Q: A phenylalanine sits amid acidic residues on the helices of UPF0358 protein BH2626 from Halalkalibacterium halodurans. What suits an antibody Fv facing it?

Target: MSAETVTGHNEKAYALLKSDAEKIRKLIEVQLENLTMPQCPLYEEVLDTQMFGLSREIDFAIRLELIDEEQGKQLLSELERKLADLHEATVRK

Starting Fv: VH: QVQLVQSGAEVKKPGASVKVSCKASGYSLSGTPLHWVRQAPGQGLEWMGWIIPSSGETNYAQKVQGRVTMTADTSTSTAYMDLRSLRSDDTAVYYCARFRYYSQIFVWGQGTTVTVSS VL: DIVMTQTPLSLSVTPGQPASISCKSSQSLDLSYFVTKLYWYLQKPGQPPQLLIYEVSNRASGVPDRFSGSGSGTDFTLKISRVEAEDVGIYYCMQYLHNILTFGQGTKVEIK

Folding the sequences together gives this model.
Amino acid sequence: MSAETVTGHNEKAYALLKSDAEKIRKLIEVQLENLTMPQCPLYEEVLDTQMFGLSREIDFAIRLELIDEEQGKQLLSELERKLADLHEATVRK
Amino acid sequence: QVQLVQSGAEVKKPGASVKVSCKASGYSLSGTPLHWVRQAPGQGLEWMGWIIPSSGETNYAQKVQGRVTMTADTSTSTAYMDLRSLRSDDTAVYYCARFRYYSQIFVWGQGTTVTVSS
Amino acid sequence: DIVMTQTPLSLSVTPGQPASISCKSSQSLDLSYFVTKLYWYLQKPGQPPQLLIYEVSNRASGVPDRFSGSGSGTDFTLKISRVEAEDVGIYYCMQYLHNILTFGQGTKVEIK
Repeated sequence: MSAETVTGHNEKAYALLKSDAEKIRKLIEVQLENLTMPQCPLYEEVLDTQMFGLSREIDFAIRLELIDEEQGKQLLSELERKLADLHEATVRK
Repeated sequence: QVQLVQSGAEVKKPGASVKVSCKASGYSLSGTPLHWVRQAPGQGLEWMGWIIPSSGETNYAQKVQGRVTMTADTSTSTAYMDLRSLRSDDTAVYYCARFRYYSQIFVWGQGTTVTVSS
Repeated sequence: DIVMTQTPLSLSVTPGQPASISCKSSQSLDLSYFVTKLYWYLQKPGQPPQLLIYEVSNRASGVPDRFSGSGSGTDFTLKISRVEAEDVGIYYCMQYLHNILTFGQGTKVEIK
């Protein structure tokens, strides 16, 4: 595998992971914008499942050296912060 | 909110099997790991493995590999841990636990005491 | 596997005095996530573990502010600024990296 091919796969891997993280971020933002609606436990399970799935993808990409740990942290940190905001807002009602 | 309710205490003889259940209330599906952890009398906590109830995927700790089977029935929101060829050192309290990304903490079951004695 | 090592294993404290418990991991816990999944639990007899500190330094709901957590990398500390009778029990650190739970051996805290 050439150096150029490896670099291309790394960039594609990060872009795909960022796209997946963006989908989760949008899901969180929709919930934050609709806090006055009745809360359903199903949305929490969907968020847990999506976060778990993303974390597995990131771990896999790091083990393949397609991204480094700092890139993985970058992708997850915004999501974990937004989840904390959503959780606080939901508890406050 | 979400609670994990486990089956009652069990008394078994060496060589037998035990099946502990863990029922989730508050939702019917899970795509995240449900963990099993045990604690022998006077000892620390020992991870046994996990199951992802929706897919049936499992990951077992090496100490119990070959003797444990974890299963789940998503229609009843219940997970099971089956431990075979019981020995006296399997006497323990068995817990189920689930990590919630939403709150960043684990939810634990109340524990199930399994006693293995002659 | 990641090994979690607690020191001391037993601690006898005069009421009102501070206590400190160390937890060391065999590998850095900071590698894969923005927030380090390092937890402190208190277990009283006959009960499941009760969460005290999540993600290194955040107190769980209802936990008094005399409990504090700190650390990074491989070295983590739980401090109790003034030990009270209700604080007796066994304290565990726990890590959750790569979807595997690993516990320290526990530190028994008792009142003199």

A: Every structure and outcome here is predicted, and none is measured. Numbering is sequential along each chain. Antibody residues are marked heavy or light; the rest, like that phenylalanine, Phe52, are the target's.

Q: What does heavy Thr32→Gly + light Leu31→Glu do?

A: The threonine rests against Asp48 and Phe52; the leucine grazes Glu69 and Lys73. Predicted affinity is lower. Glycine only brushes Phe52 and glutamate grazes Glu69, so lost packing or added negative charge could be responsible.

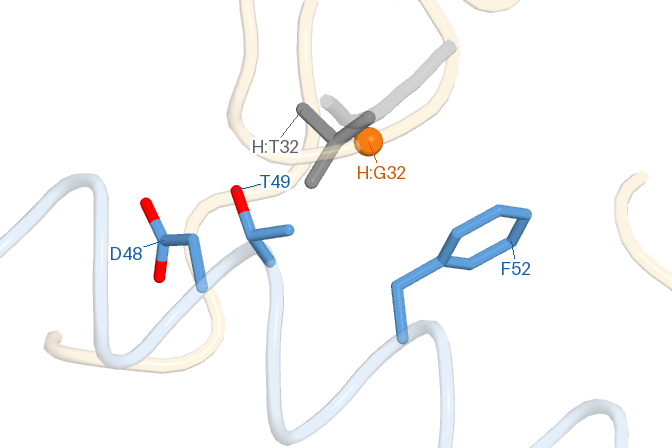
Heavy Thr32→Gly near Asp48 and Phe52, with old side chains gray, new ones orange and target residues blue. Here and below, any dashes link polar atoms that lie close in one sampled model; the text counts only contacts that most of the models share.

Q: And heavy Pro33→Ile + light Phe34→Gly?

A: Proline contacts Phe52, and phenylalanine Ser77. Predicted affinity hardly moves. The pose shifts, but isoleucine still meets Phe52, perhaps filling proline's role.

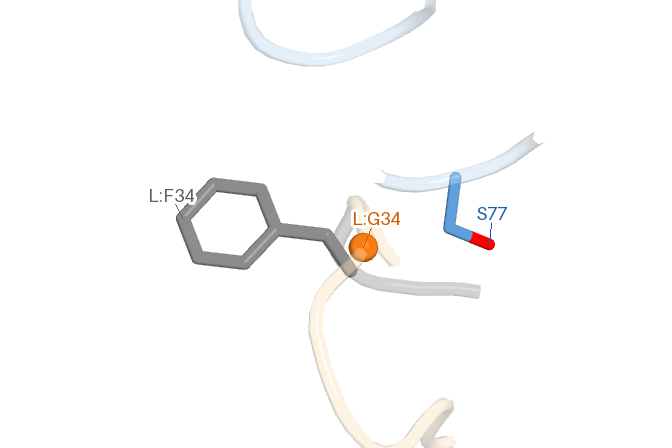
Light Phe34→Gly near Ser77, with the old binder overlaid on the new pose.

Q: What about light Asp30→Leu + light Phe34→Gly?

A: The aspartate has a backbone hydrogen bond with Lys73, and the ring touches Ser77. Predicted affinity is similar. Both replacements merely skim the target, suggesting those contacts are dispensable.

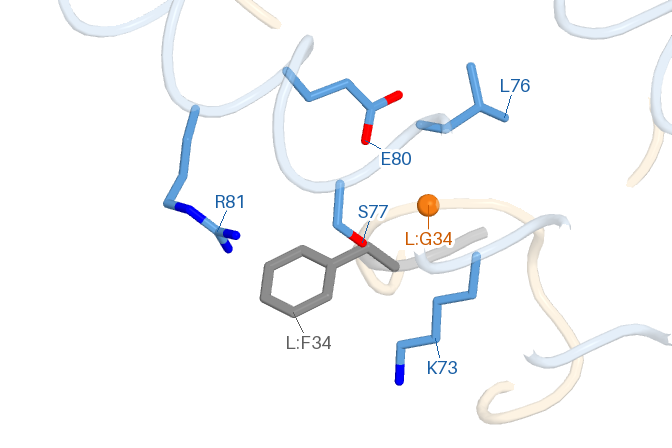
Light Phe34→Gly beside Lys73, Leu76, Ser77 and Glu80.

Q: Heavy Ser30→Asp + heavy Tyr101→His?

A: Serine hydrogen-bonds to Glu45. Tyrosine lies against Asp48, Met51 and Phe52, with a backbone hydrogen bond to Asp48. Predicted affinity is far lower. The pose shifts, aspartate sits near Glu45, and histidine scarcely reaches Asp48. Repulsion and lost packing may both contribute.

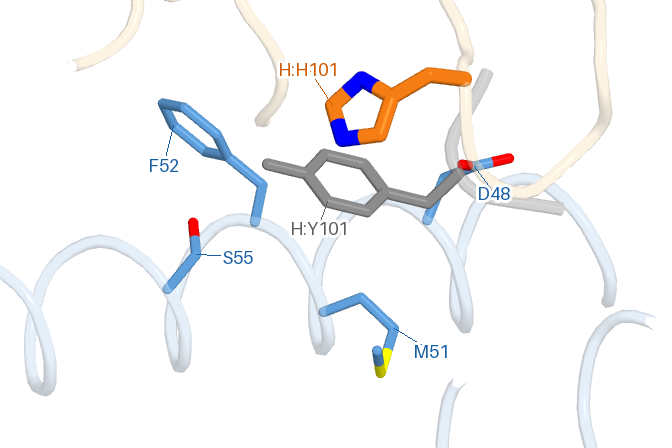
Heavy Tyr101→His with Asp48, Met51 and Phe52.

Q: How does heavy Tyr27→Asn + light Lys37→His fare?

A: Tyrosine leans on Glu45, and lysine forms a salt bridge with Glu80. Predicted affinity holds steady. Both interactions fade, but a new bridge from heavy Arg100 to Glu45 may compensate.

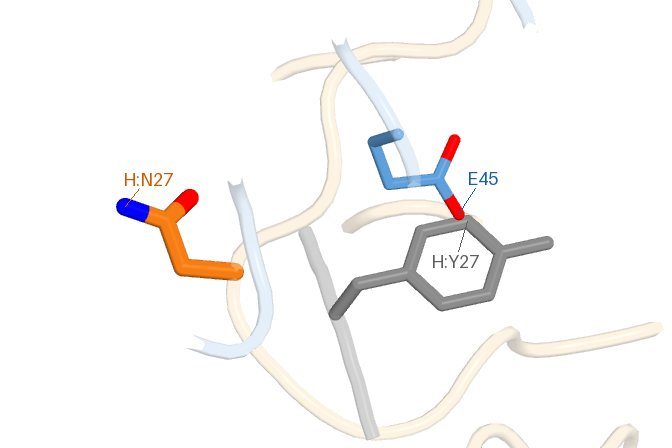
Heavy Tyr27→Asn with Glu45.

Q: Heavy Tyr101→Val + heavy Ser103→Asp?

A: Tyrosine spans Asp48, Met51 and Phe52; serine touches His87. This mutant has much lower predicted affinity. Valine reaches Leu83 but misses Phe52, aspartate still meets His87, and salt bridges to Glu44 and Glu45 disappear. The missing ring and the extra acid are both plausible causes.

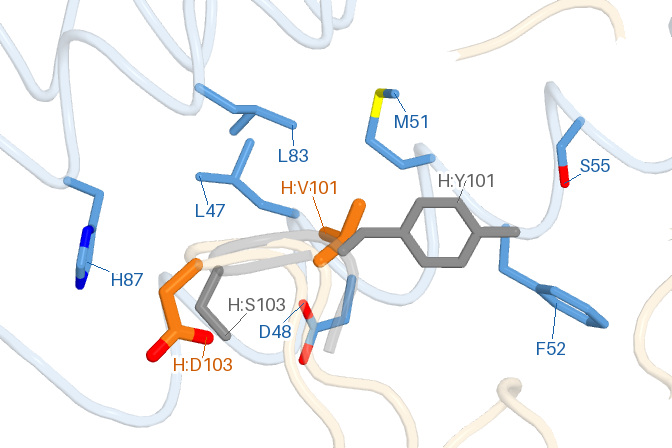
Heavy Tyr101→Val + heavy Ser103→Asp among Asp48, Met51, Phe52 and His87.

Q: What happens with heavy Ile52→Ser + light Asn99→Lys?

A: Isoleucine presses against Phe52, which asparagine only brushes. Predicted affinity ends up far lower. Serine loses contact, lysine approaches the likewise positive Arg56, and heavy Glu57 loses its salt bridge there. Packing and charge probably both suffer.

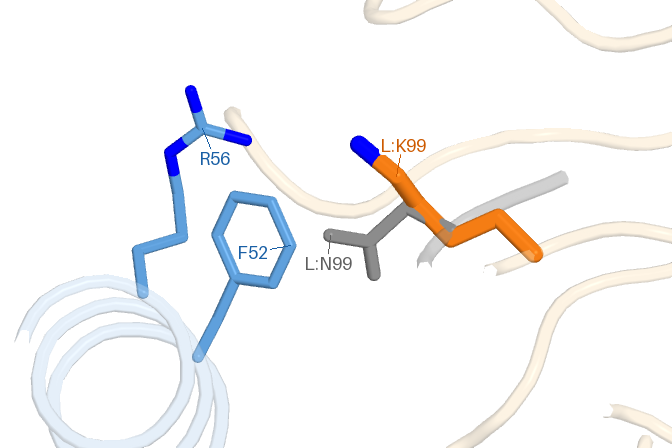
Light Asn99→Lys near Phe52 and Arg56.

Q: Heavy Phe99→Tyr + light Val35→Asn?

A: The phenylalanine has no steady target contact, and valine grazes Glu80. Predicted affinity is higher, so this mutant replaces the start as the working design. The new residues touch no more than the old, leaving the gain unexplained.

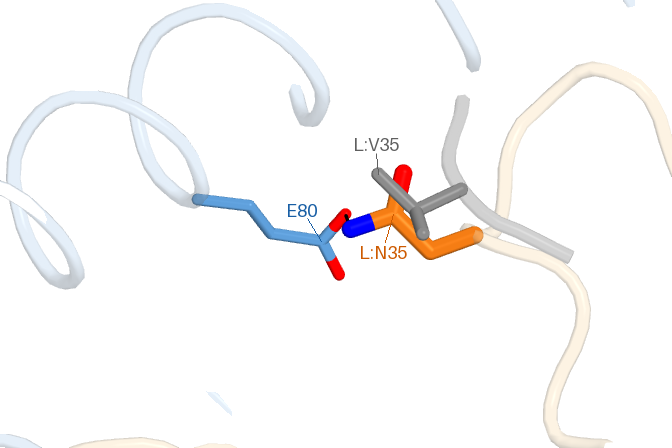
Light Val35→Asn beside Glu80.

Q: From there, heavy Thr32→Asp + heavy Tyr102→Ala?

A: Threonine touches Asp48 and Phe52. Tyrosine lies along Glu44, Leu86 and His87 and hydrogen-bonds to Asp48 and Thr90. The pair lowers predicted affinity. Alanine retains only Glu44, while aspartate sits near Glu45 and Asp48, which likely repel it.

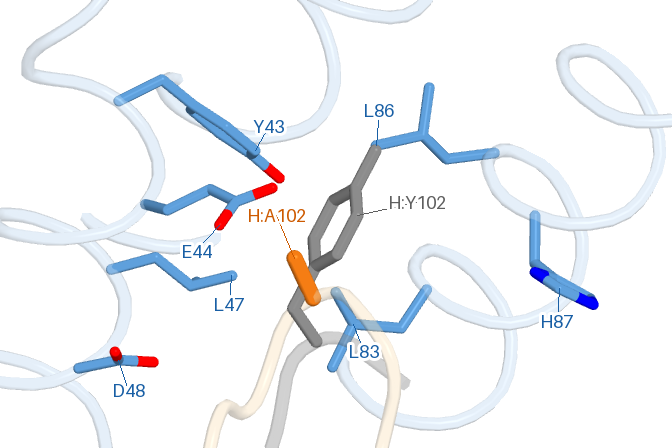
Heavy Tyr102→Ala with Glu44, Leu86 and His87.

Q: Heavy Tyr27→Arg + light Asn35→Arg?

A: Tyrosine contacts Glu45; asparagine skims Glu80. Predicted affinity is about the same. The heavy arginine hydrogen-bonds to Pro41's backbone and the light one bridges to Glu80. The cost of shedding water may offset these bonds.

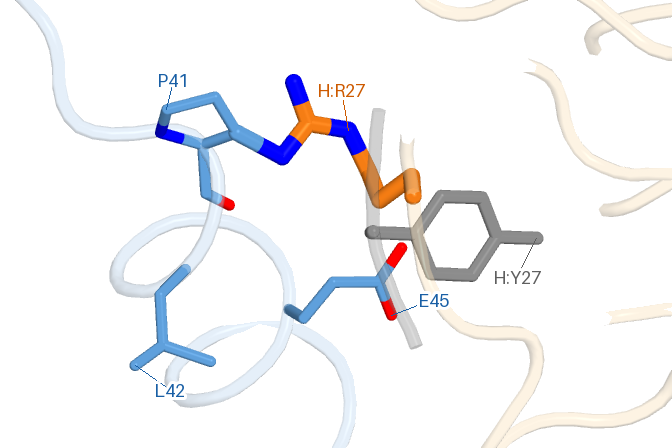
Heavy Tyr27→Arg near Pro41, Leu42 and Glu45.

Q: And heavy Tyr102→Ala + heavy Ser103→Pro?

A: Both originals touch His87, with tyrosine also covering Glu44 and Leu86. There is little change in predicted affinity. Alanine meets Leu83 and His87, and proline His87, so this ring seems replaceable.

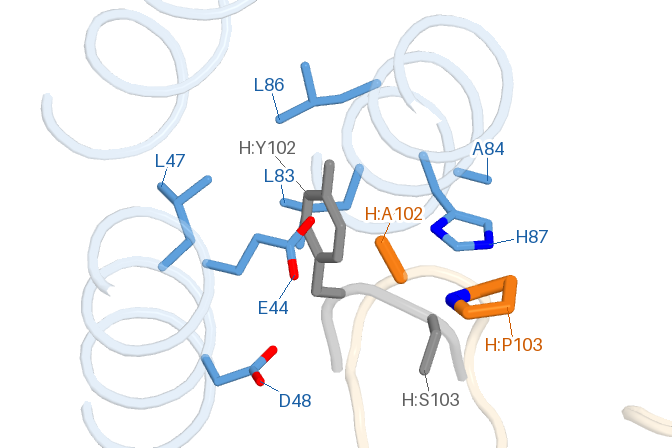
Heavy Tyr102→Ala + heavy Ser103→Pro beside Leu83 and His87.

Q: Light Asn35→Pro + light Asn99→Phe?

A: These asparagines graze Glu80 and Phe52, respectively. Predicted affinity stays level. Proline settles against Glu80, and phenylalanine against Phe52, Ser55 and Arg56. Heavy Tyr102 loses Leu86 and Thr90, possibly cancelling any benefit.

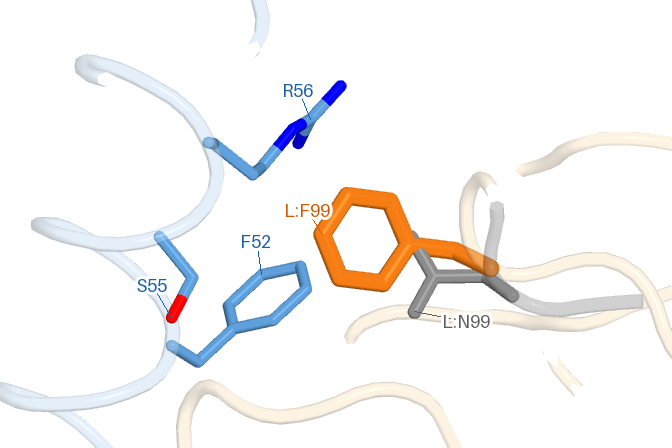
Light Asn99→Phe with Phe52, Ser55 and Arg56.

Q: What of heavy Ser28→Leu + light Lys37→His?

A: Serine has no stable contact, and in the working design lysine only brushes Glu80. Predicted affinity is essentially unchanged, probably because the replacements barely reach Glu45 and Glu80.

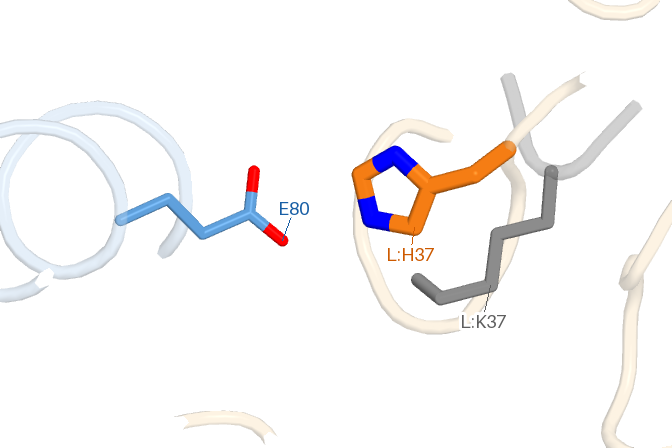
Light Lys37→His near Glu80.

Q: Heavy Tyr27→Arg + light Phe34→His?

A: Tyrosine touches Glu45, and phenylalanine now rests on Ser55 and Leu76. Predicted affinity is comparable. Histidine keeps that packing and hydrogen-bonds to Glu80, while arginine leaves Glu45, perhaps an even trade.

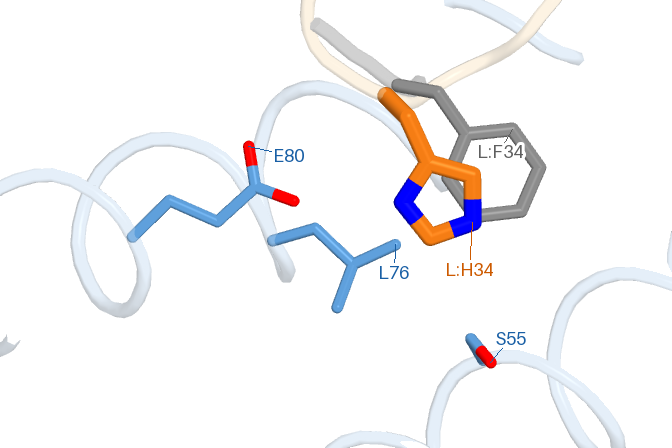
Light Phe34→His among Ser55, Leu76 and Glu80.

Q: How about heavy Tyr102→Asp + light Ser32→Arg?

A: Tyrosine covers Glu44, Leu86 and His87; serine skims Glu69 and Lys73. Predicted affinity comes out lower. The Fv takes a different pose, with a backbone hydrogen bond between aspartate and Arg63, and arginine pairing with Glu80. An acid near Glu44 and Asp48 may disfavor the earlier pose.

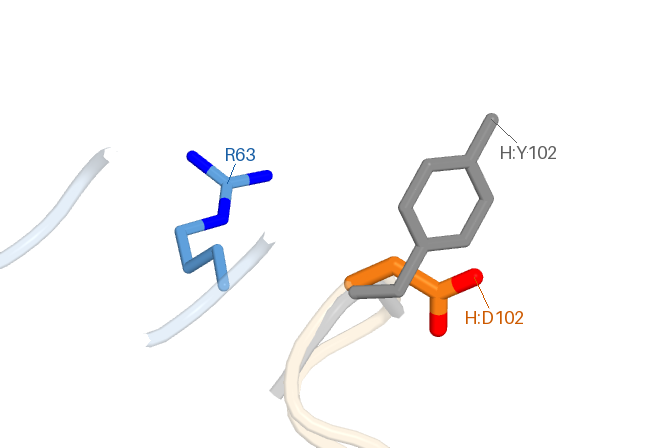
Heavy Tyr102→Asp near Arg63, with the old binder overlaid on the new pose.

Q: Heavy Gly26→Met + heavy Ser103→His?

A: Glycine makes no lasting contact; serine touches His87. Predicted affinity barely changes. Methionine reaches Pro41, and histidine keeps His87 and hydrogen-bonds to Glu44. Lost contacts with Ser55 and Leu76 may balance that.

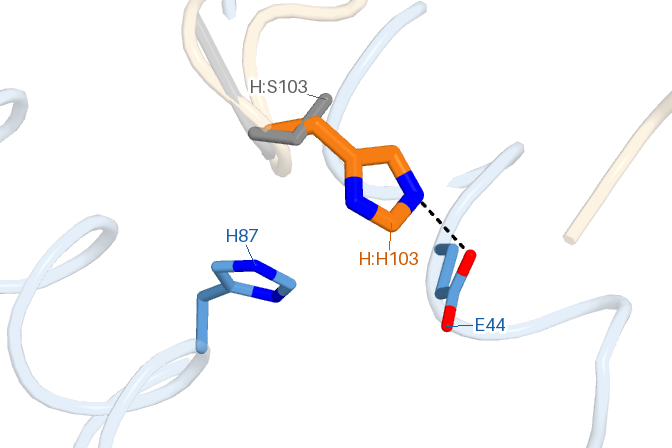
Heavy Ser103→His with Glu44 and His87.

Q: Heavy Gln104→Arg + light Phe34→Gly?

A: Glutamine grazes Ala84, and phenylalanine lies on Ser55 and Leu76. Predicted affinity is slightly higher, making this the working design. Glycine forms backbone hydrogen bonds with Lys73 and Ser77, and arginine may feel a weak pull from Glu80. This glycine brought no gain in earlier pairings, so neither mutation can take sole credit.

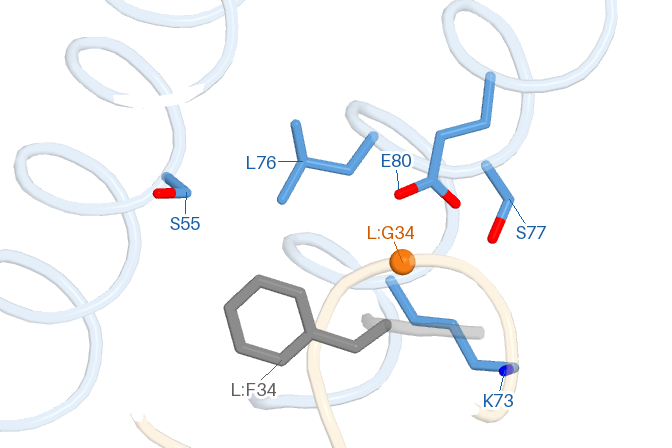
Light Phe34→Gly beside Ser55, Lys73, Leu76 and Ser77.

Q: And heavy Tyr102→Leu + heavy Ser103→Thr?

A: Tyrosine covers Glu44, Leu86 and His87 and bonds to Asp48 and Thr90; serine touches His87. Predicted affinity is a little higher, and both mutations are kept. The packing survives without those hydrogen bonds, and heavy Arg100 now also rests against Glu44, suggesting a snugger fit.

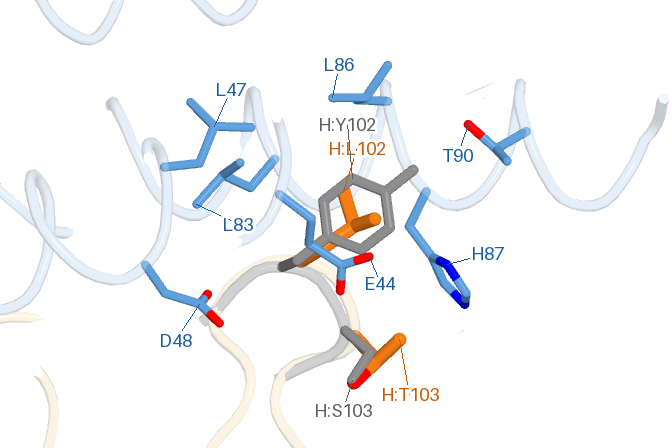
Heavy Tyr102→Leu + heavy Ser103→Thr among Glu44, Leu86 and His87.

Q: Which design is best overall?

A: That one, with far higher predicted affinity than the start and a confidently modelled interface. It carries heavy Phe99→Tyr + heavy Tyr102→Leu + heavy Ser103→Thr + heavy Gln104→Arg + light Phe34→Gly + light Val35→Asn.

Its sequence: VH: QVQLVQSGAEVKKPGASVKVSCKASGYSLSGTPLHWVRQAPGQGLEWMGWIIPSSGETNYAQKVQGRVTMTADTSTSTAYMDLRSLRSDDTAVYYCARYRYLTRIFVWGQGTTVTVSS VL: DIVMTQTPLSLSVTPGQPASISCKSSQSLDLSYGNTKLYWYLQKPGQPPQLLIYEVSNRASGVPDRFSGSGSGTDFTLKISRVEAEDVGIYYCMQYLHNILTFGQGTKVEIK

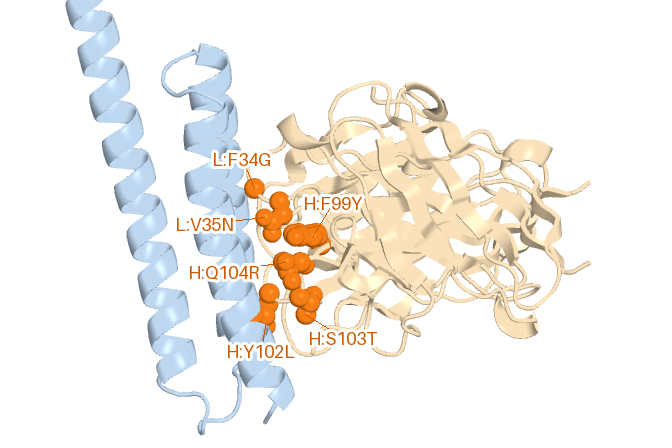
The final complex, with the target pale blue, the binder pale orange and side chains differing from the start as orange spheres.

Q: So what does this target want from a binder?

A: The predictions favor close packing around Phe52, ringed by complementary charges. Aromatic heavy Tyr101 and the smaller heavy Thr32, heavy Pro33 and heavy Ile52 supply the packing. Heavy Arg98 and heavy Arg100 meet the acidic Glu44, Glu45 and Asp48, while heavy Glu57 pairs with Arg56.

Toward His87, hydrophobic heavy Leu102 with small heavy Thr103 is enough. Light Tyr33 covers Ile62 and Leu76, polar light Asn35 and positive light Lys37 face Glu80, and light position 34 needs no ring.

Because the mutations come in pairs, individual roles remain inferences. Still, the predictions favor avoiding acids at heavy positions 30, 32, 102 and 103, positive charge beside Arg56, and any trimming of the side chains that surround Phe52.